# Shaping an antibody against cerebellin 1

Cerebellin 1 is a secreted protein that helps organize synapses. The target here comes from its precursor: MSPFPLQVLVNIGSNFDSERSTFISPRKGIYSFNFHVVKVYNRQTIQVSLMLNGWPVISAFAGDQDVTREAASNGVLIQMEKGDRAYLKLERGNLMGGWKYSTFSGFLVFPL

The site is a patch of strands and loops that mixes aromatic, aliphatic and charged side chains. Facing it is an antibody Fv with a heavy chain (HC) and a light chain (LC).

The starting design is: VH: QITLKESGPTLVKPTQTLTLTCTVSGFSVKRYNIHWIRQPPGKALEWLGVINARGSKKYNAAFMSRLTITKDNSKNQVVLTMNNMDPVDTATYYCARENVISDSLEYWGQGTLVTVSS VL: DIQMTQSPSSLSASVGDRVTITCKASQDINGDLAWYQQKPGKAPKLLIYDANKLATGVPDRFSGSGYGTDFTFTISSLQPEDIATYFCQQTLSTEKTFGQGTKLEIK

The two are predicted to dock like this:
Amino acid sequence: MSPFPLQVLVNIGSNFDSERSTFISPRKGIYSFNFHVVKVYNRQTIQVSLMLNGWPVISAFAGDQDVTREAASNGVLIQMEKGDRAYLKLERGNLMGGWKYSTFSGFLVFPL
Amino acid sequence: QITLKESGPTLVKPTQTLTLTCTVSGFSVKRYNIHWIRQPPGKALEWLGVINARGSKKYNAAFMSRLTITKDNSKNQVVLTMNNMDPVDTATYYCARENVISDSLEYWGQGTLVTVSS
Amino acid sequence: DIQMTQSPSSLSASVGDRVTITCKASQDINGDLAWYQQKPGKAPKLLIYDANKLATGVPDRFSGSGYGTDFTFTISSLQPEDIATYFCQQTLSTEKTFGQGTKLEIK
């Protein structure tokens, strides 16, 4: 996986591994994830997926013929076991400034 | 210690169905993605498919009409089934565990050679 | 599908030589590339993941570099035990496609 994000703003419980840009679930539960990505201005599409242990769960897509900056986002609730890993993967295209203008957030909604 | 081992017949006749079992130890198939890869003698590695921790599957498009991957969580086993075998399917078959961070194939079984001939 | 093209297909070098193998992806795969060593009669062994990171226990004479479509694998000083076939693999997509392999022999 090629991780990103560039800057960690909030990391309560230290569940985000900043070196690998990966959320590591501290316990079994239902987790909410949201991401917002900004594509580079190059008339190509982007595809970014939220990954759970190497498997794409949900994707977001943006732009192909638009000459303006485009963004894509998606959100999901997923069940995770303790130690499961969630991260973003850029599967197609390029982002503006790498991941500089993109966000990835997650939190535990309901413990199981 | 993490291990994977492929088992099953080493000789299959054309048109028969191949069934191979990957038995793992040191981890649970409930938690990891398991891939099947084959290698014809003297040729390149060929990715066949994957079953993820939750049981979802993806197959190489060239094989998806005759390939099935299943798993048995209680026996810690992953099973490859390939219908309508042909001599060109002669190869060493491997199972491998995906690393959850890098998505690379860090642990491999020793492989089992399957020969398809009359 | 992402096609991986390795070059050269075979290579002969002397002990102590610097060896370079290249791998080209048919589309941008970021840094999602692995390198494997396969000795005769054995399963492949992971050497490099994420283009440039050494797997556990791999000697530091092995290295990788590249980003996007063009990747390089290097052995800084070839040893006799490095006789093997080397494969690259893209790890961006779920379909984990391999390069054709490079057979390395020692003169």

Numbering is sequential along each chain, not by an antibody scheme. Binder residues are marked HC or LC, and unmarked residues belong to the target. Every structure and outcome here is computed, not measured.

## 1. What comes of HC R31K/N52S/D103E with LC D32Y?

Initially, HC Arg31 touches Glu81 and the Lys82 backbone, and HC Asn52 rests on Trp55. HC Asp103 hydrogen-bonds to Tyr87 and forms a salt bridge with Lys89, while LC Asp32 contacts Met1 and Ser2.

The variant outperforms the start in silico and becomes the best design so far. LC Tyr32 lies against Lys89 and hydrogen-bonds to the Leu90 backbone. The longer HC Glu103 keeps both polar contacts and adds packing against Gly54 and Lys89. HC Ser52 stays on Trp55, and HC Lys31 only grazes the target. Closer packing around Lys89 may explain the gain, though no substitution is isolated.

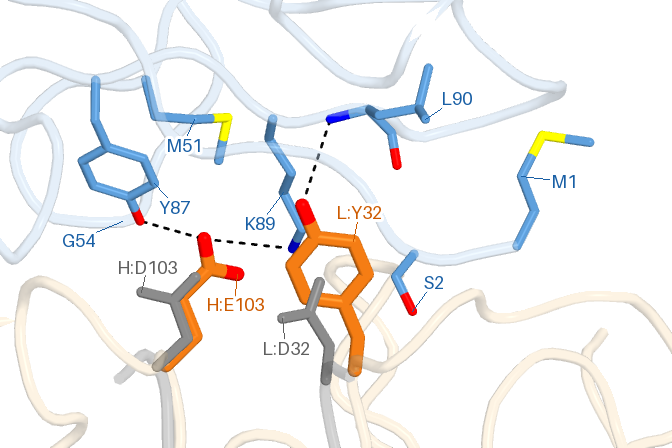
HC D103E and LC D32Y near Tyr87, Lys89 and Leu90, with old side chains gray, new ones orange and target residues blue. Dashes in these pictures mark polar contacts in a single prediction; the description keeps to bonds found in a majority of the models.

## 2. How does HC R54V with LC T91E fare?

HC Arg54 touches Leu52, bonds to the Gln79 backbone and pairs with Asp84. LC Thr91 hydrogen-bonds to Lys89 through its own backbone.

This is a far poorer predicted binder, with no reliable placement on the target. Valine lacks arginine's reach and charge, and glutamate may fit badly, but neither cause is established.

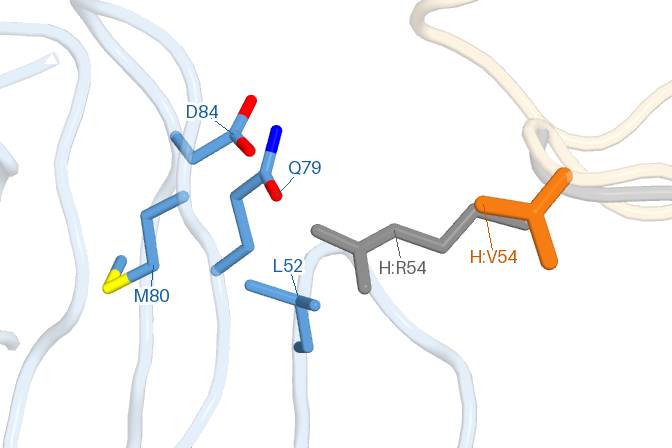
HC R54V overlaid on the earlier pose, near Leu52, Gln79 and Asp84.

## 3. What do HC K31S and LC Y32T change?

HC Lys31 brushes Asn53 and Lys82, whereas LC Tyr32 engages Lys89 and the Leu90 backbone.

The pair is expected to hurt. HC Ser31 remains marginal, and LC Thr32 touches Met1 instead of tyrosine's partners. Losing the ring's reach is the likelier cause.

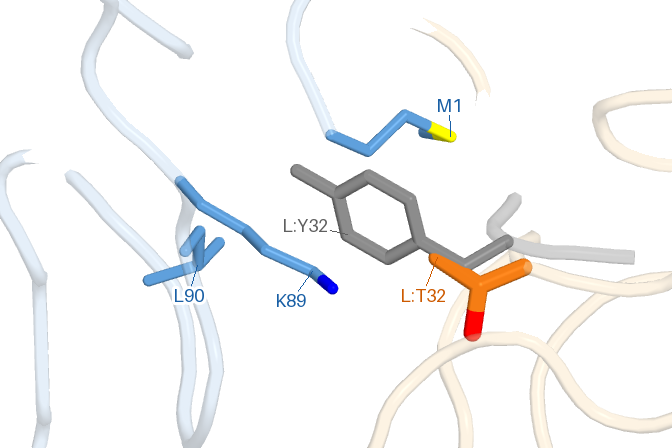
LC Y32T beside Met1, Lys89 and Leu90.

## 4. What happens with HC S52L/E103S?

HC Ser52 sits against Trp55, and HC Glu103 contacts Gly54, Tyr87 and Lys89.

The variant underperforms badly in silico and finds no convincing pose. Serine cannot keep the salt bridge, and leucine may crowd Trp55. Either could be responsible.

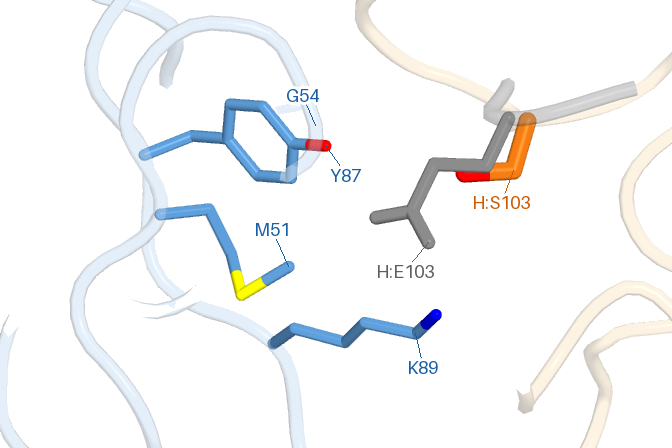
HC E103S with Gly54, Tyr87 and Lys89.

## 5. Where do HC V29L and LC N30L lead?

HC Val29 has no lasting target contact, while LC Asn30 hydrogen-bonds to the Leu90 backbone.

The result is superior by the score, and both substitutions carry forward. LC Leu30 nestles against Leu90 and Glu91, suggesting that nonpolar packing suits this spot. HC Leu29 stays off the target but may adjust its loop, since HC Lys31 gains a salt bridge to Asp84 and HC Asn33 a bond to the Gly54 backbone. LC Tyr32 adds packing against Leu90, while HC Glu103 leaves Gly54.

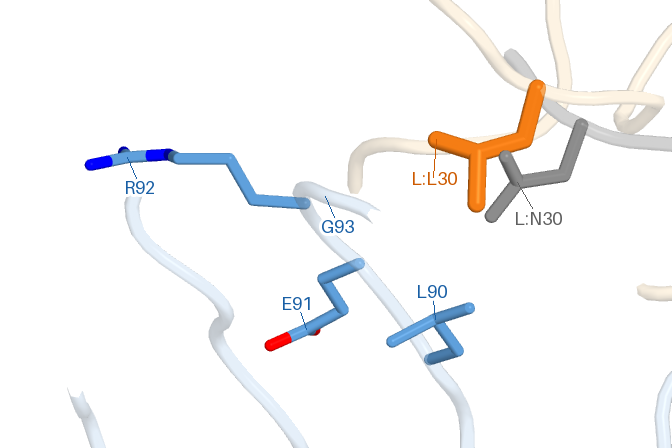
LC N30L alongside Leu90, Glu91 and Arg92.

## 6. What is the effect of HC S56N with LC L92Y?

HC Ser56 touches Trp55. LC Leu92 leans on Glu91, its backbone bonded to Lys89.

This variant is a much poorer predicted binder than the best design so far. Yet those contacts survive, and LC Tyr92 even adds a hydrogen bond to the Glu91 backbone. The contacts do not explain the drop.

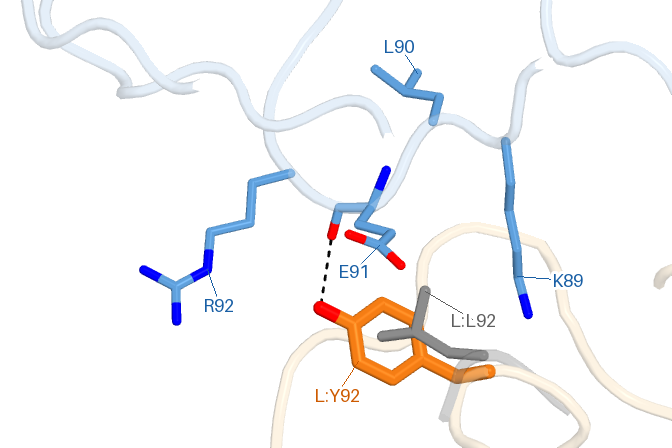
LC L92Y next to Lys89 and Glu91.

## 7. How about HC V50L/S52P/S102F with LC Y32L?

HC Val50 and HC Ser52 both meet Trp55, HC Ser102 has no steady partner, and LC Tyr32 covers Lys89 and Leu90.

The combination is expected to hurt greatly, and its pose is uncertain. Proline may distort the loop beside Trp55, and leucine lacks tyrosine's hydrogen-bonding hydroxyl, but the four effects cannot be separated.

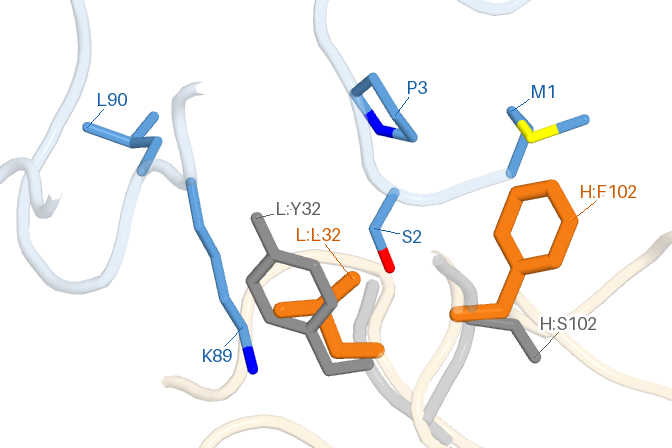
LC Y32L and HC S102F overlaid on the earlier pose, near Met1, Lys89 and Leu90.

## 8. What follows from HC N33P/S52F with LC Y32L/T91V?

HC Asn33 bonds to the backbones of Asn53 and Gly54, with HC Ser52 nearby on Trp55. LC Tyr32 and LC Thr91 both engage Lys89.

By the score, the variant is far inferior, and no dependable complex emerges. Plausibly, making four polar residues nonpolar sacrifices hydrogen bonds while crowding Trp55.

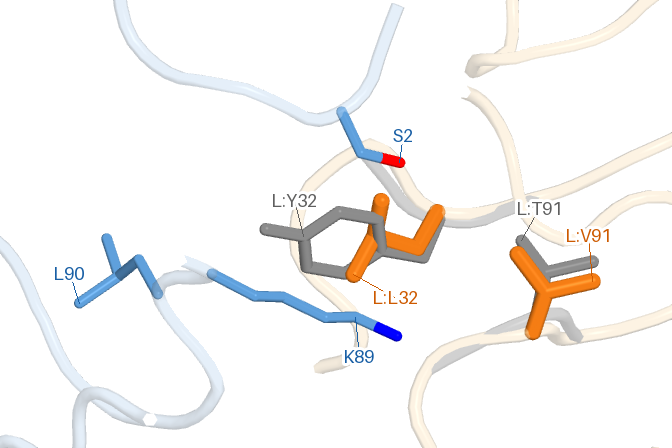
LC Y32L/T91V placed on the earlier pose, beside Lys89 and Leu90.

## 9. What does HC E98Q/I101L do?

HC Glu98 only skims Gly54, and HC Ile101 lies against Thr22 and Tyr87.

This is a better predicted binder and becomes the best design so far. HC Gln98 hydrogen-bonds to the Gly54 backbone, and HC Leu101 rests on Arg20 and Tyr87. HC Glu103 loses its Tyr87 bond and Lys89 packing but keeps its salt bridge. Unlike a carboxylate, glutamine's amide can donate a hydrogen bond to a backbone carbonyl, which may contribute alongside leucine's altered fit.

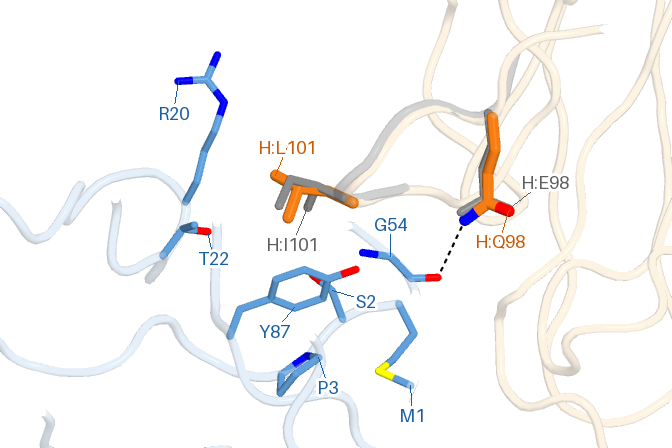
HC E98Q/I101L among Arg20, Thr22, Gly54 and Tyr87.

## 10. How does HC S52M with LC T94V compare?

HC Ser52 and LC Thr94 both press against Trp55.

In silico, the pair underperforms severely, leaving no trustworthy pose. Valine is about threonine's size, so methionine's bulk is the stronger suspect, although both positions lose a hydroxyl.

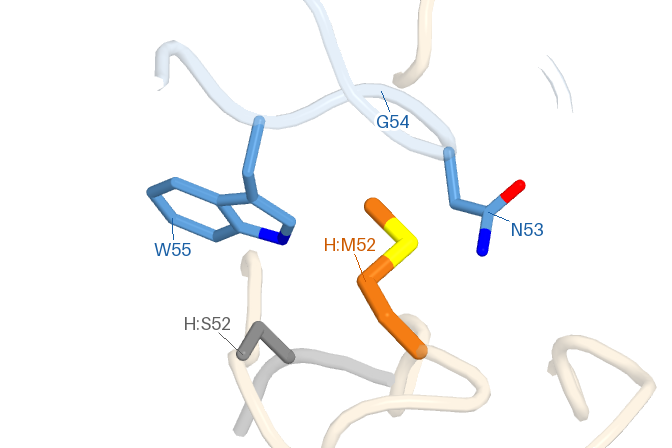
HC S52M by Asn53, Gly54 and Trp55.

## 11. What comes of HC K30Q/S56F?

HC Lys30 lightly touches Asn53 and Asp84, and HC Ser56 borders Trp55.

The variant is about level by the score and is not adopted. HC Gln30 grazes Asn53, and HC Phe56 stays on Trp55. There appears to be room for a ring here, but no evident reward.

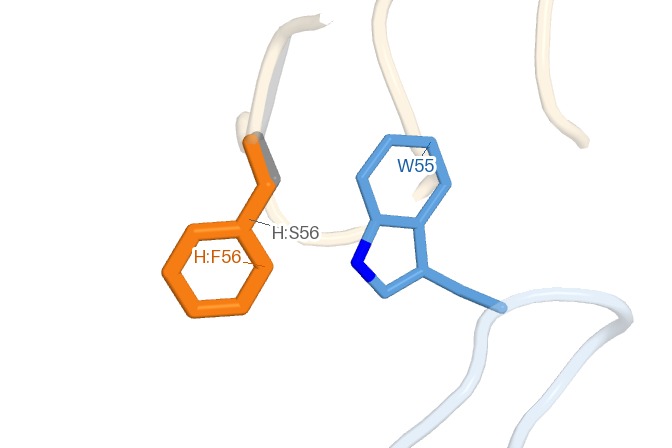
HC S56F beside Trp55.

## 12. What happens with HC R54K/V100I?

In the best design so far, HC Arg54 rests on Leu52. HC Val100 contacts Asn53 and Arg85, its backbone bonded to Tyr87.

Predicted binding is essentially unchanged, so neither substitution is kept. Those contacts persist, HC Lys54 pairs with Asp84, HC Leu101 reaches Thr22 and LC Tyr32 reaches Met1. Similar chemistry probably does a similar job, despite the extra contacts.

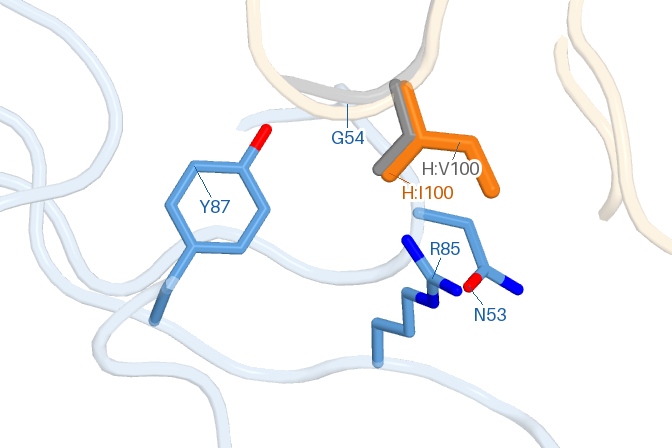
HC V100I with Asn53, Arg85 and Tyr87.

## 13. How do HC S56A/K58E and LC L30H/A55D fare?

HC Ser56 meets Trp55, which HC Lys58 just brushes. LC Leu30 covers Leu90 and Glu91, and LC Ala55 has no stable contact.

The set is inferior by the score. LC His30 trades its predecessor's packing for a bond to the Gly93 backbone, and LC Tyr32 loses its bond to Leu90. Contacts at the other three positions are unchanged, which tentatively implicates the histidine.

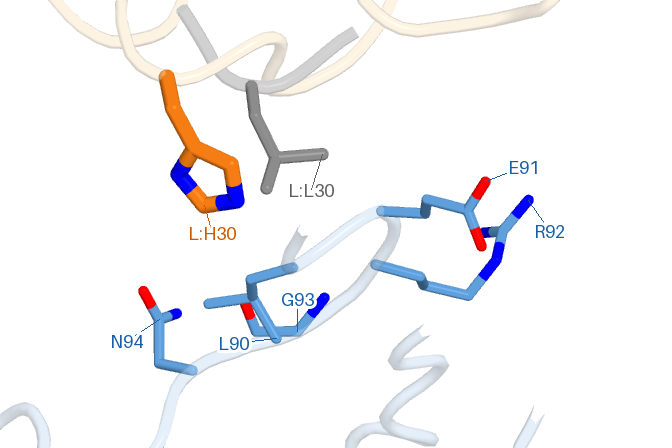
LC L30H near Leu90, Glu91 and Gly93.

## 14. What about HC N33L/S52L/A53Q with LC N52F?

HC Asn33 bonds to the Gly54 backbone, HC Ser52 touches Trp55, and HC Ala53 skims Asn53. LC Asn52 has no consistent partner.

These substitutions are expected to hurt substantially, and the binder has no well-defined position. A lost hydrogen bond and added bulk around Gly54 and Trp55 are possible causes.

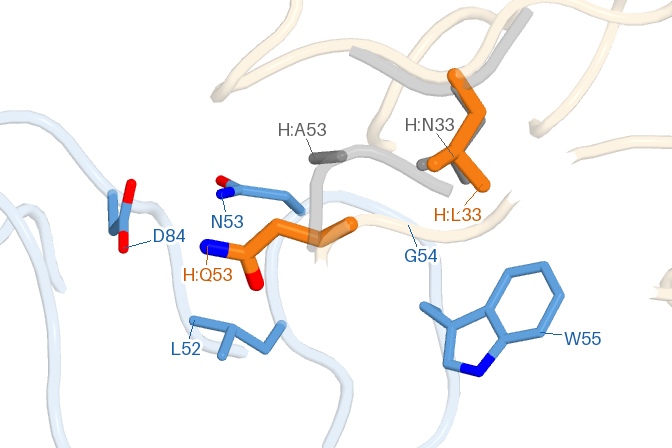
HC N33L/A53Q overlaid on the earlier pose, near Asn53, Gly54 and Trp55.

## 15. What do HC K30N and LC L92H change?

HC Lys30 grazes Asn53 and Asp84. LC Leu92 lies on Glu91 and bonds through its backbone to Lys89.

The variant roughly ties in silico and is set aside. HC Asn30 remains peripheral. LC His92 keeps the Lys89 bond and swaps packing for a bond to the Glu91 backbone, apparently an even trade.

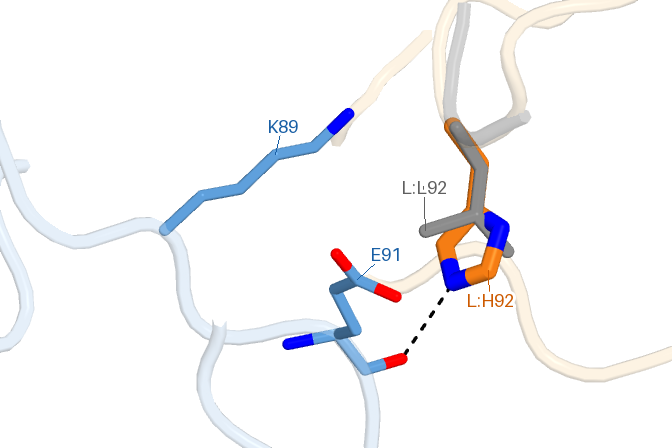
LC L92H beside Lys89 and Glu91.

## 16. Where do HC S56F and LC L30E lead?

HC Ser56 contacts Trp55, and LC Leu30 sits against Leu90 and Glu91.

The result is a far poorer predicted binder. HC Phe56 holds Trp55, but LC Glu30 scarcely reaches Leu90, LC Tyr32 loses its bond there, and contacts shift at HC Val100 and HC Glu103. Since HC S56F is tolerated in variant 11, suspicion falls on the glutamate, which gives up packing and may be repelled by Glu91.

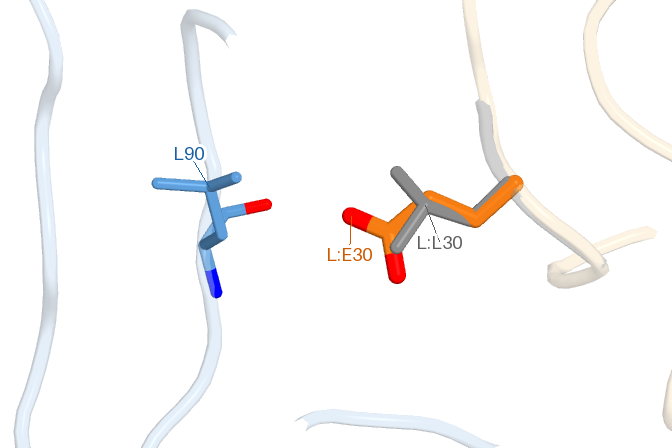
LC L30E near Leu90, with the old binder laid onto the new pose.

## What does this target want from a binder?

The best design overall is variant 9, carrying HC V29L/R31K/N52S/E98Q/I101L/D103E and LC N30L/D32Y. It is a far better predicted binder than the start, with a moderately confident modelled interface.

Its sequence is: VH: QITLKESGPTLVKPTQTLTLTCTVSGFSLKKYNIHWIRQPPGKALEWLGVISARGSKKYNAAFMSRLTITKDNSKNQVVLTMNNMDPVDTATYYCARQNVLSESLEYWGQGTLVTVSS VL: DIQMTQSPSSLSASVGDRVTITCKASQDILGYLAWYQQKPGKAPKLLIYDANKLATGVPDRFSGSGYGTDFTFTISSLQPEDIATYFCQQTLSTEKTFGQGTKLEIK

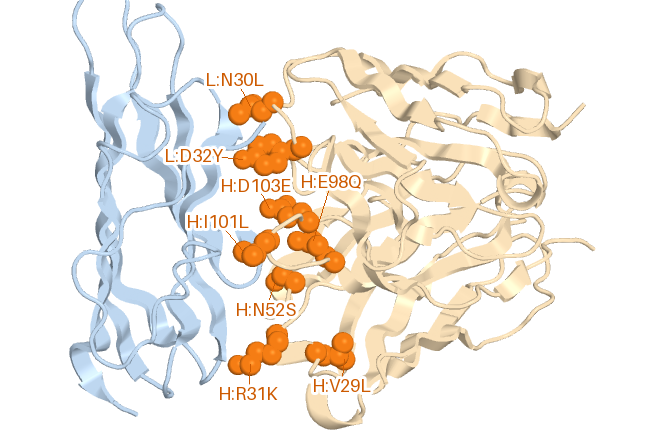
The whole final complex, with the target pale blue, the binder pale orange and side chains that differ from the start as orange spheres.

Along Lys89 to Glu91, the predictions favor packing combined with backbone hydrogen bonds. Nonpolar LC Leu30 and aromatic LC Tyr32 cover the strand, while the backbones of LC Thr91 and LC Leu92 bond to Lys89 and acidic HC Glu103 pairs with its charge.

Around Trp55, they favor compact HC Val50, HC Ser52 and LC Thr94, with more latitude in size at HC position 56. The amides of HC Asn33 and HC Gln98 suit the Gly54 backbone, and basic HC Lys31 complements Asp84. Aliphatic HC Val100 and HC Leu101 cover Asn53, Arg85, Arg20 and Tyr87.

The predictions argue against glutamate or histidine at LC position 30, against replacing LC Tyr32 or HC Asn33, and against proline or large nonpolar residues at HC position 52. Each warning is an inference, because those substitutions always come with others.